Side-chain substitutions in a minibinder against a DUF1643 protein

The starting design is a 63-residue minibinder that sets a helix and a strand against its target, a DUF1643 domain-containing protein from Flavobacteriales. All structures and binding effects described here come from calculation, not measurement.

Target: MVNIEYIEIKNFQNIVLKFAEFSKDKKHRYYLSRKWSEKEQVLYILLNPSKANHINNDPTINRLITISKNLGYGGFNVVNLYTLITPIRNKLYEKKRKISAKNKKLIAELVAGHKTIIYGWGATENEPKWLNNIVKSPLCFNINKNGTPKHPLYLKKESTLKKFREPKKN

Starting design: SQKEIFDHIYSGVVKAVKEFNASGSFDLAVLRDLVKAELPGFDVAVNPDPKNPDVLTVIVRKK

Folding the sequences together gives this model.
Amino acid sequence: MVNIEYIEIKNFQNIVLKFAEFSKDKKHRYYLSRKWSEKEQVLYILLNPSKANHINNDPTINRLITISKNLGYGGFNVVNLYTLITPIRNKLYEKKRKISAKNKKLIAELVAGHKTIIYGWGATENEPKWLNNIVKSPLCFNINKNGTPKHPLYLKKESTLKKFREPKKN
Amino acid sequence: SQKEIFDHIYSGVVKAVKEFNASGSFDLAVLRDLVKAELPGFDVAVNPDPKNPDVLTVIVRKK
Repeated sequence: MVNIEYIEIKNFQNIVLKFAEFSKDKKHRYYLSRKWSEKEQVLYILLNPSKANHINNDPTINRLITISKNLGYGGFNVVNLYTLITPIRNKLYEKKRKISAKNKKLIAELVAGHKTIIYGWGATENEPKWLNNIVKSPLCFNINKNGTPKHPLYLKKESTLKKFREPKKN
Repeated sequence: SQKEIFDHIYSGVVKAVKEFNASGSFDLAVLRDLVKAELPGFDVAVNPDPKNPDVLTVIVRKK
């Protein structure tokens, strides 16, 4: 599979790296990256991908760019609990949906490579045990009433980070 | 790792753009060659964005 890194240069100064990894059939997105400076890049763990790709943003990615810039970060990587690209949320809630072994491995590798891990998958999932086992100190922007991490589309642009849960003890 | 590759590509393009700006050139072939010099082992293309005249697109592919 050929990986293409797409880089935009605005006004001969503002450089942005854009990337996304898809399955061969294009039904799944595993990984999306945006980088606009040498400052720290953060890892977002969301529920499932939408329309954003290596070139085009969607409303979720645009909100994350704004929030991440306001916090002083230089970029982010996005992974998801589920990789199926669908606007139809009912298909994600069917009993037999599964997190692939490839996706778990990718998430574990990225968690190990980032200082800051931020949850934002929304109200429909509790933290999976496999994710809990690998993320020591997860952050979020807010916590829904049922204890789940609030999705980025529902956040203010000035949002600040808080602990999702107490850090794991050694 | 993929993150290390992205950091390398990003840093290489930043350096090439800085050198391009210092050169005073407007020739995108000069920018392409500067990026190629920073990123050996990659194919590089530089094009203006057809929708946004203030934006350049740099495509970097592993050889």

The binder's second strand pairs with a target strand, making backbone hydrogen bonds from Leu56, Val58 and Val60 to target Ile9, Ile7 and Glu5. Its first helix covers target Phe12, Ile15, Leu17 and Phe19 and makes polar contacts with target Lys35 and Glu38. Each variant is built on and compared with the baseline, the best design so far.

1. Q: What happens with F6K in the first helix and V58T in the second strand? A: The pair is predicted to be strongly deleterious. Binder Phe6 lies against target Leu17, Phe19 and Tyr31, and Val58 against target Ile9, but the variant cannot be placed reliably. A charge may be costly on that nonpolar patch, although the threonine could also be responsible.

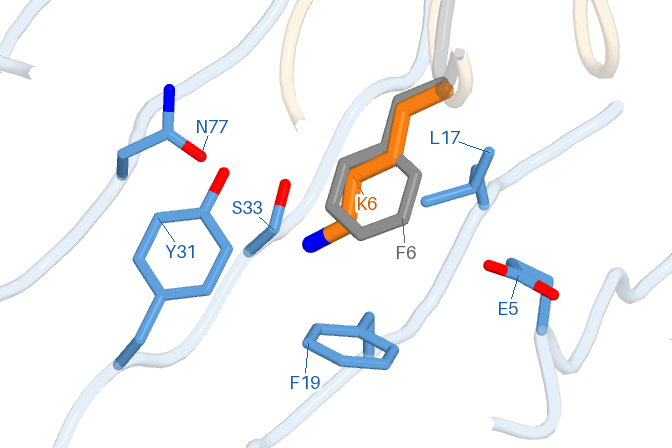
F6K overlaid on the earlier pose near target Leu17, Phe19 and Tyr31, with the old side chain gray, the new one orange and target residues blue. Only one of the repeated predictions is pictured each time, with dashes for its possible hydrogen bonds; the text follows the consensus of the predictions, so the two can differ.

2. Q: How do D7E in the first helix and L31Y in the second fare? A: The calculation strongly disfavors them. In the baseline, Asp7 forms a salt bridge with target Lys35, and Leu31 only grazes target Ile9. Glutamate keeps the charge and both substitutions add bulk, but with no dependable model of the complex, the cause stays open.

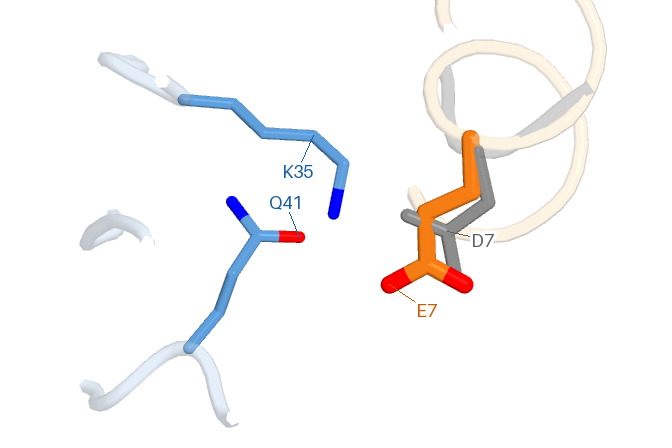
D7E overlaid on the earlier pose, with target Lys35 and Gln41.

3. Q: What about Y10Q in the first helix with R61E in the second strand? A: The predicted effect is negative. Binder Tyr10 rests on target Ile15 and Leu17 and hydrogen bonds to the target backbone at Ile15, Trp36 and Ser37. The variant sits differently: Gln10 bonds to target Lys35 and Glu38, while position 61 leaves target Ile4 for Phe22 and a salt bridge with Lys26. Either the lost ring or the reversed charge could drive the move.

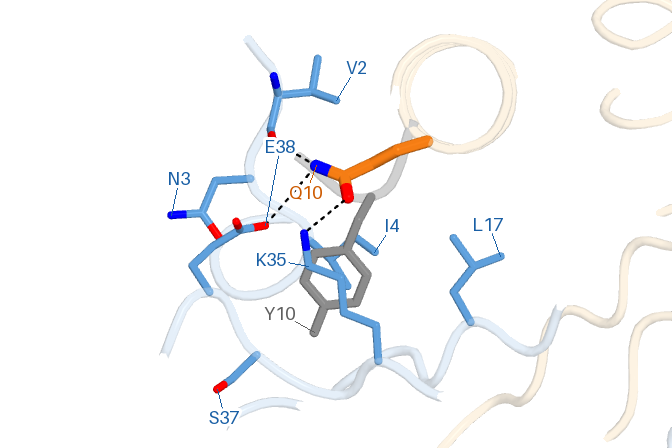
Y10Q with target Leu17, Lys35, Ser37 and Glu38.

4. Q: What does T57I, in the second strand, do alone? A: It is predicted to be neutral, and the starting design remains the baseline. Threonine and isoleucine both lean on target Tyr6. Both also branch at the beta carbon, a shape that suits strands, which may make them interchangeable here.

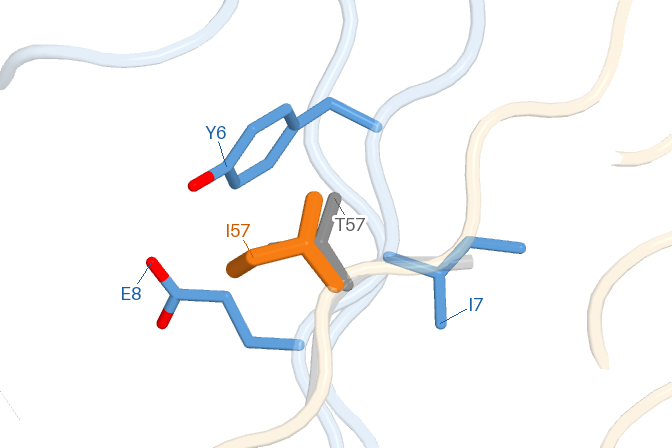
T57I beside target Tyr6, Ile7 and Glu8.

5. Q: What follows from N21Y in the first helix and D54W in the loop before the second strand? A: The predicted effect is strongly negative. Binder Asn21 hydrogen bonds to the backbone of target Phe12, and the backbone of Asp54 to that of target Asn11. The variant finds no convincing placement. Large rings may fit poorly at this end of the interface, but their effects cannot be separated.

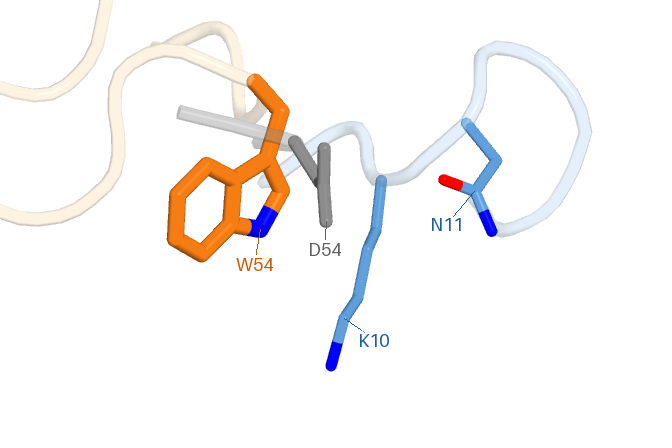
D54W with target Lys10 and Asn11.

6. Q: How does the design respond to L56T in the second strand? A: The substitution is predicted to be beneficial and enters the baseline. Thr56 keeps the backbone bond to target Ile9 but gives up leucine's contact with target Phe12, which binder Leu28 now meets. Binder Val60 gains target Ile7, while Val13 loses target Ile15. Threonine's smaller size and preference for strands may let its neighbors settle more comfortably.

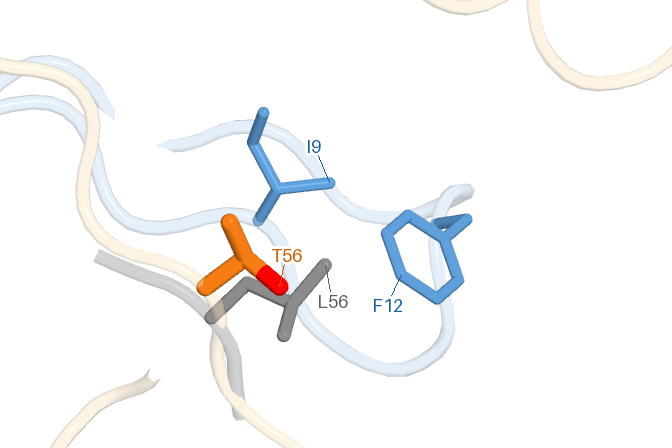
L56T beside target Ile9 and Phe12.

7. Q: What if the first helix takes S11L and V14L? A: This variant is disfavored by the calculation. Leu11 touches target Glu38 but cannot supply serine's side-chain hydrogen bond, and Leu14 meets target Ile15 as valine does. Nearby, binder Tyr10 loses its bonds to the target backbone at Ile15 and Ser37, suggesting that the added bulk unsettles it.

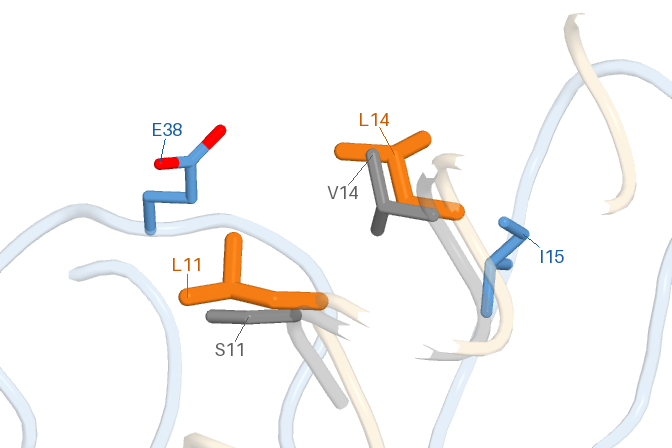
V14L and S11L with target Ile15 and Glu38.

8. Q: Where do V14R in the first helix and V60H in the second strand lead? A: They are predicted to be strongly deleterious. Arg14 still reaches target Ile15 and His60 target Ile7, but the backbone bond from position 60 to target Glu5 disappears, as does binder Phe6's contact with that residue. The end of the strand pairing may be coming loose.

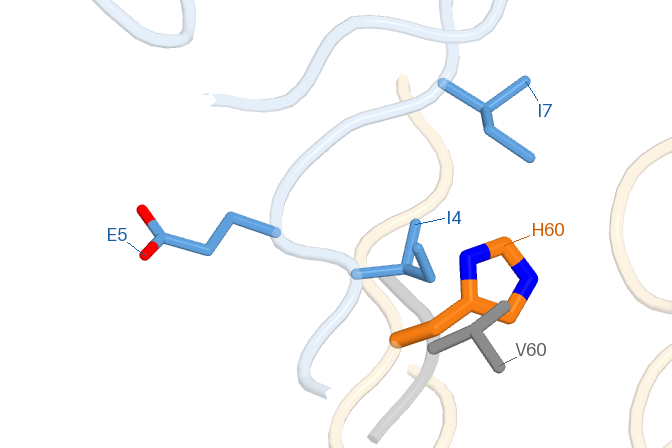
V60H with target Ile4, Glu5 and Ile7.

9. Q: What comes of Y10W in the first helix with L31I in the second? A: The calculation disfavors the pair. Trp10 covers the same target residues as tyrosine, but trades the bonds to the target backbone for one to Glu38. Position 31 stays peripheral, and binder Val60 loses target Ile7. An aromatic ring may not be enough without tyrosine's hydroxyl, though L31I could contribute.

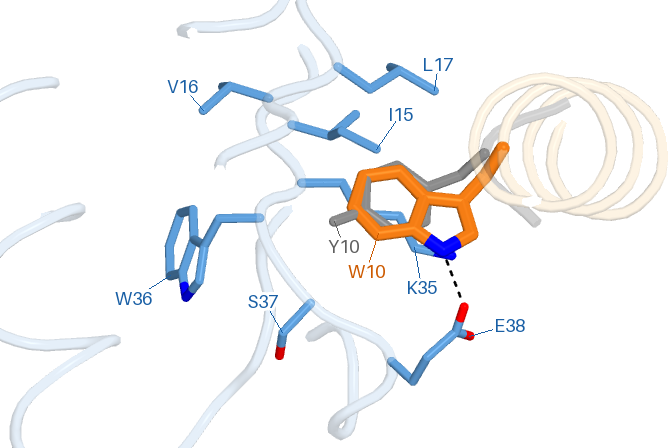
Y10W among target Ile15, Leu17, Trp36, Ser37 and Glu38.

10. Q: How do F6N in the first helix and V58A in the second strand compare with the baseline? A: They are strongly favored by the calculation, and both are carried forward. Asn6 keeps target Leu17 and Phe19 but releases Glu5, Tyr31 and Ser33. Ala58 retains the backbone bond to target Ile7 and no longer touches target Ile9. Meanwhile, binder Gln2 gains a hydrogen bond to target Glu5 and contact with Phe19, and binder Leu31 closes on target Phe12. Smaller side chains may allow a closer fit elsewhere, but the credit belongs to the pair.

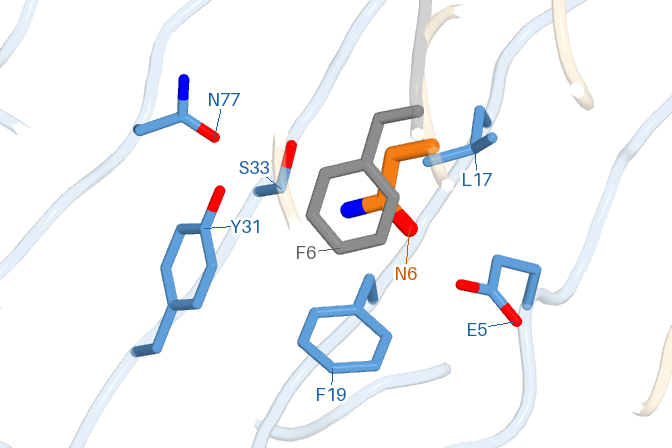
F6N with target Glu5, Leu17, Phe19 and Tyr31.

11. Q: What happens when the second strand takes T57I and V60P? A: A large negative effect is predicted. The binder shifts, position 57 leaves target Tyr6, and position 60 leaves target Glu5 and Ile7. Binder Asp54 also loses its backbone bond to target Asn11. Proline lacks the amide hydrogen used in strand pairing and is the likelier cause, since T57I alone is neutral in the starting design.

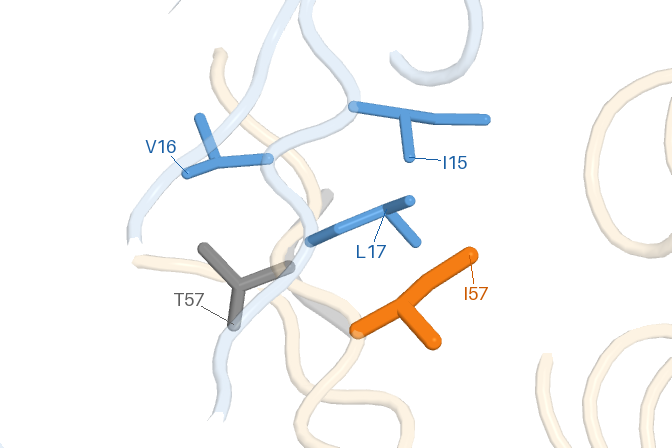
T57I with target Ile15, Val16 and Leu17, the old binder overlaid on the new pose.

12. Q: And T57I together with I9V in the binder's first helix? A: The predicted effect is positive, and both join the baseline. Val9 keeps the contacts with target Glu5 and Leu17 using a smaller side chain, while Ile57 touches target Glu8 as well as Tyr6. The earlier neutral result for T57I hints at a role for I9V, but the baseline has since changed, so neither is isolated.

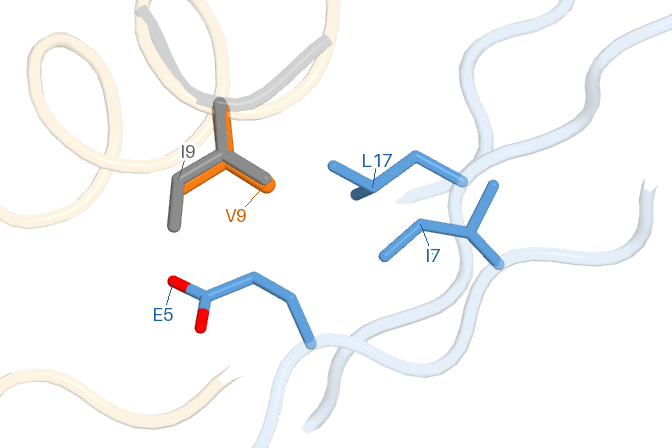
I9V beside target Glu5, Ile7 and Leu17.

13. Q: What do V9R in the first helix and V60L in the second strand bring? A: The pair is strongly disfavored by the calculation. Arg9 loses target Glu5 and Leu17, Leu60 loses target Glu5 and Ile7, and neither finds a lasting partner. As the binder moves, Gln2 and Asn6 also give up contacts. Both new side chains may be too long, even though arginine could in principle pair with the target's glutamate.

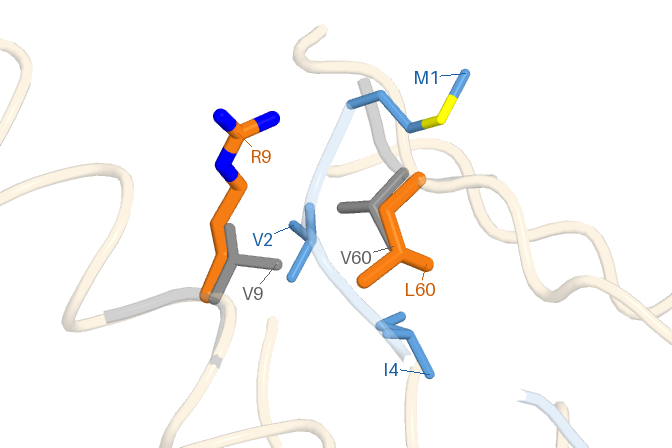
V60L and V9R with target Met1, Val2 and Ile4, the old binder overlaid on the new pose.

14. Q: What if Y10N and V60N put asparagine in both helix and strand? A: This is predicted to be highly deleterious. Of tyrosine's broad network, Asn10 keeps only a faint touch on target Leu17. The binder docks differently, with Asn60 against target His54 instead of Glu5 and Ile7. A short polar side chain probably cannot replace the nonpolar surface lost at one or both sites.

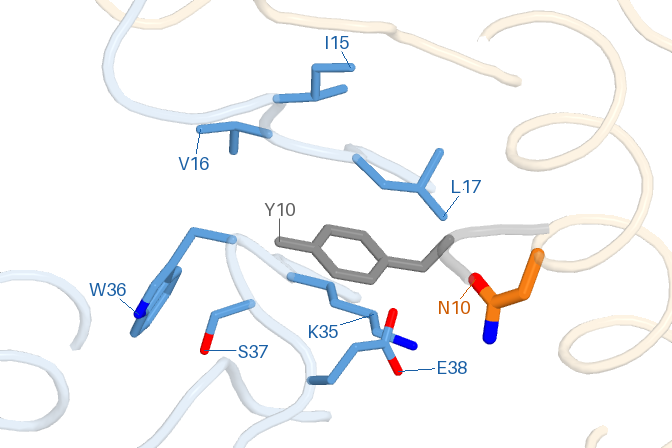
Y10N with target Ile15, Leu17, Lys35 and Glu38.

15. Q: How do N21Y in the first helix and V60K in the second strand fare? A: The calculation heavily disfavors them. Tyr21 loses the bond to target Phe12, and Lys60 leaves target Glu5 and Ile7 to brush Val2 and Asn3. The strand slips by one residue, so binder Val55 and Ile57 pair with target Ile9 and Ile7. Binder Leu28 and Leu31 both lose target Phe12, and the new backbone bonds apparently do not compensate.

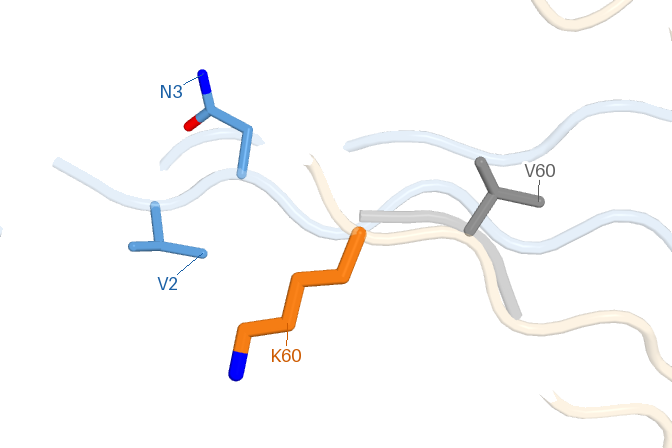
V60K with target Val2 and Asn3, the old binder overlaid on the new pose.

16. Q: What is the effect of Q2R and K3M at the binder's amino terminus? A: They are predicted to be neutral and are not kept. Arg2 turns the hydrogen bond with target Glu5 into a salt bridge and still lies on target Phe19 and Tyr31. Met3 keeps target His114 and exchanges Leu110 for Gly113. Salt bridges often add little, because charged groups must shed water to form them, which may be the case here.

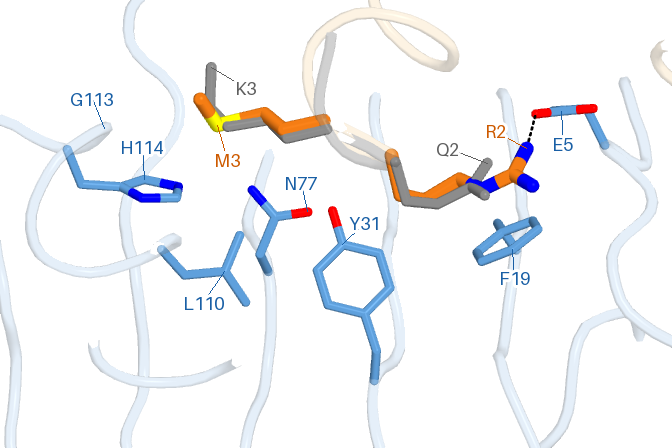
K3M and Q2R with target Glu5, Phe19, Tyr31, Leu110, Gly113 and His114.

17. Q: What about S11R in the first helix with V60T in the second strand? A: The predicted effect is large and negative. Arg11 replaces serine's hydrogen bond to target Glu38 with a salt bridge, but Thr60 leaves target Glu5 and Ile7 and only skims Val2, Asn3 and Ile4. The strand again slips, and binder Asp54 loses its bond to target Asn11. Threonine resembles valine in shape, so its polarity may matter, though the arginine could share the blame.

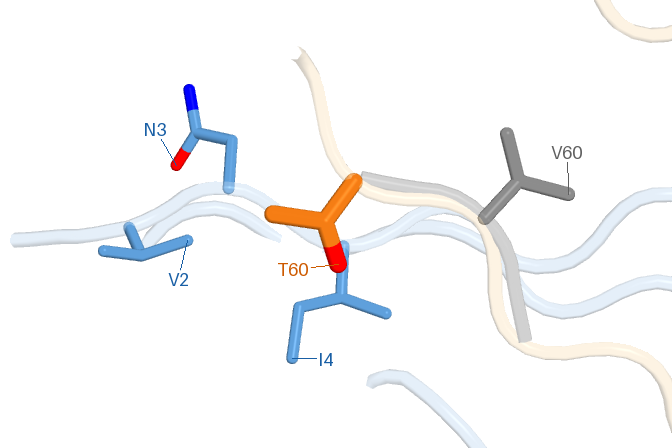
V60T with target Val2, Asn3 and Ile4, the old binder overlaid on the new pose.

The best design overall is variant 12, carrying F6N, I9V, L56T, T57I and V58A. The calculation strongly favors it over the starting design and models its interface with confidence.

Final design: SQKEINDHVYSGVVKAVKEFNASGSFDLAVLRDLVKAELPGFDVAVNPDPKNPDVTIAIVRKK

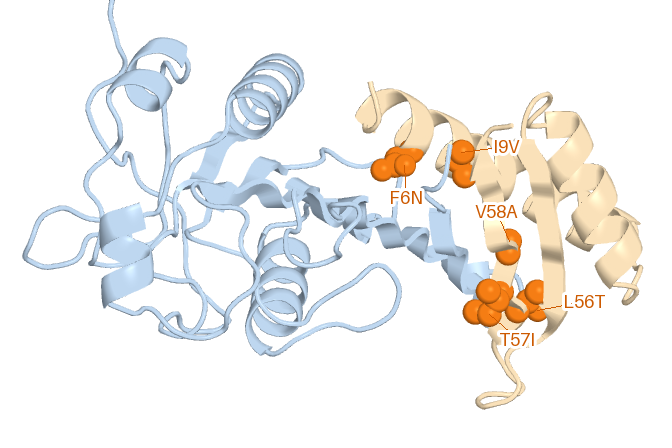
The final complex, with the target pale blue, the binder pale orange and the side chains that differ from the start as orange spheres.

The predictions favor a binder whose strand stays in register, with positions 56, 58 and 60 bonded to the backbone of target Ile9, Ile7 and Glu5. Threonine suits 56, isoleucine fits at 57, and alanine at 58 is favored together with asparagine at 6. Position 60 appears to need compact, nonpolar valine against target Ile7. Every variant replacing it is strongly disfavored, although each also carries another substitution.

Along the first helix, the predictions favor Tyr10, whose ring covers target Ile15 and Leu17 and whose hydroxyl can reach the target backbone. Around it, binder Asp7 and Ser11 meet target Lys35 and Glu38, and valines at 9, 13, 14 and 17 line the nonpolar surface. Binder Phe20, Asn21, Leu28 and Leu31 gather around target Phe12. On the evidence of paired substitutions, the predictions argue against replacing Tyr10 or Val60, placing positive charge at 6 or 9, and adding bulk at 11, 14, 21, 31 or 54.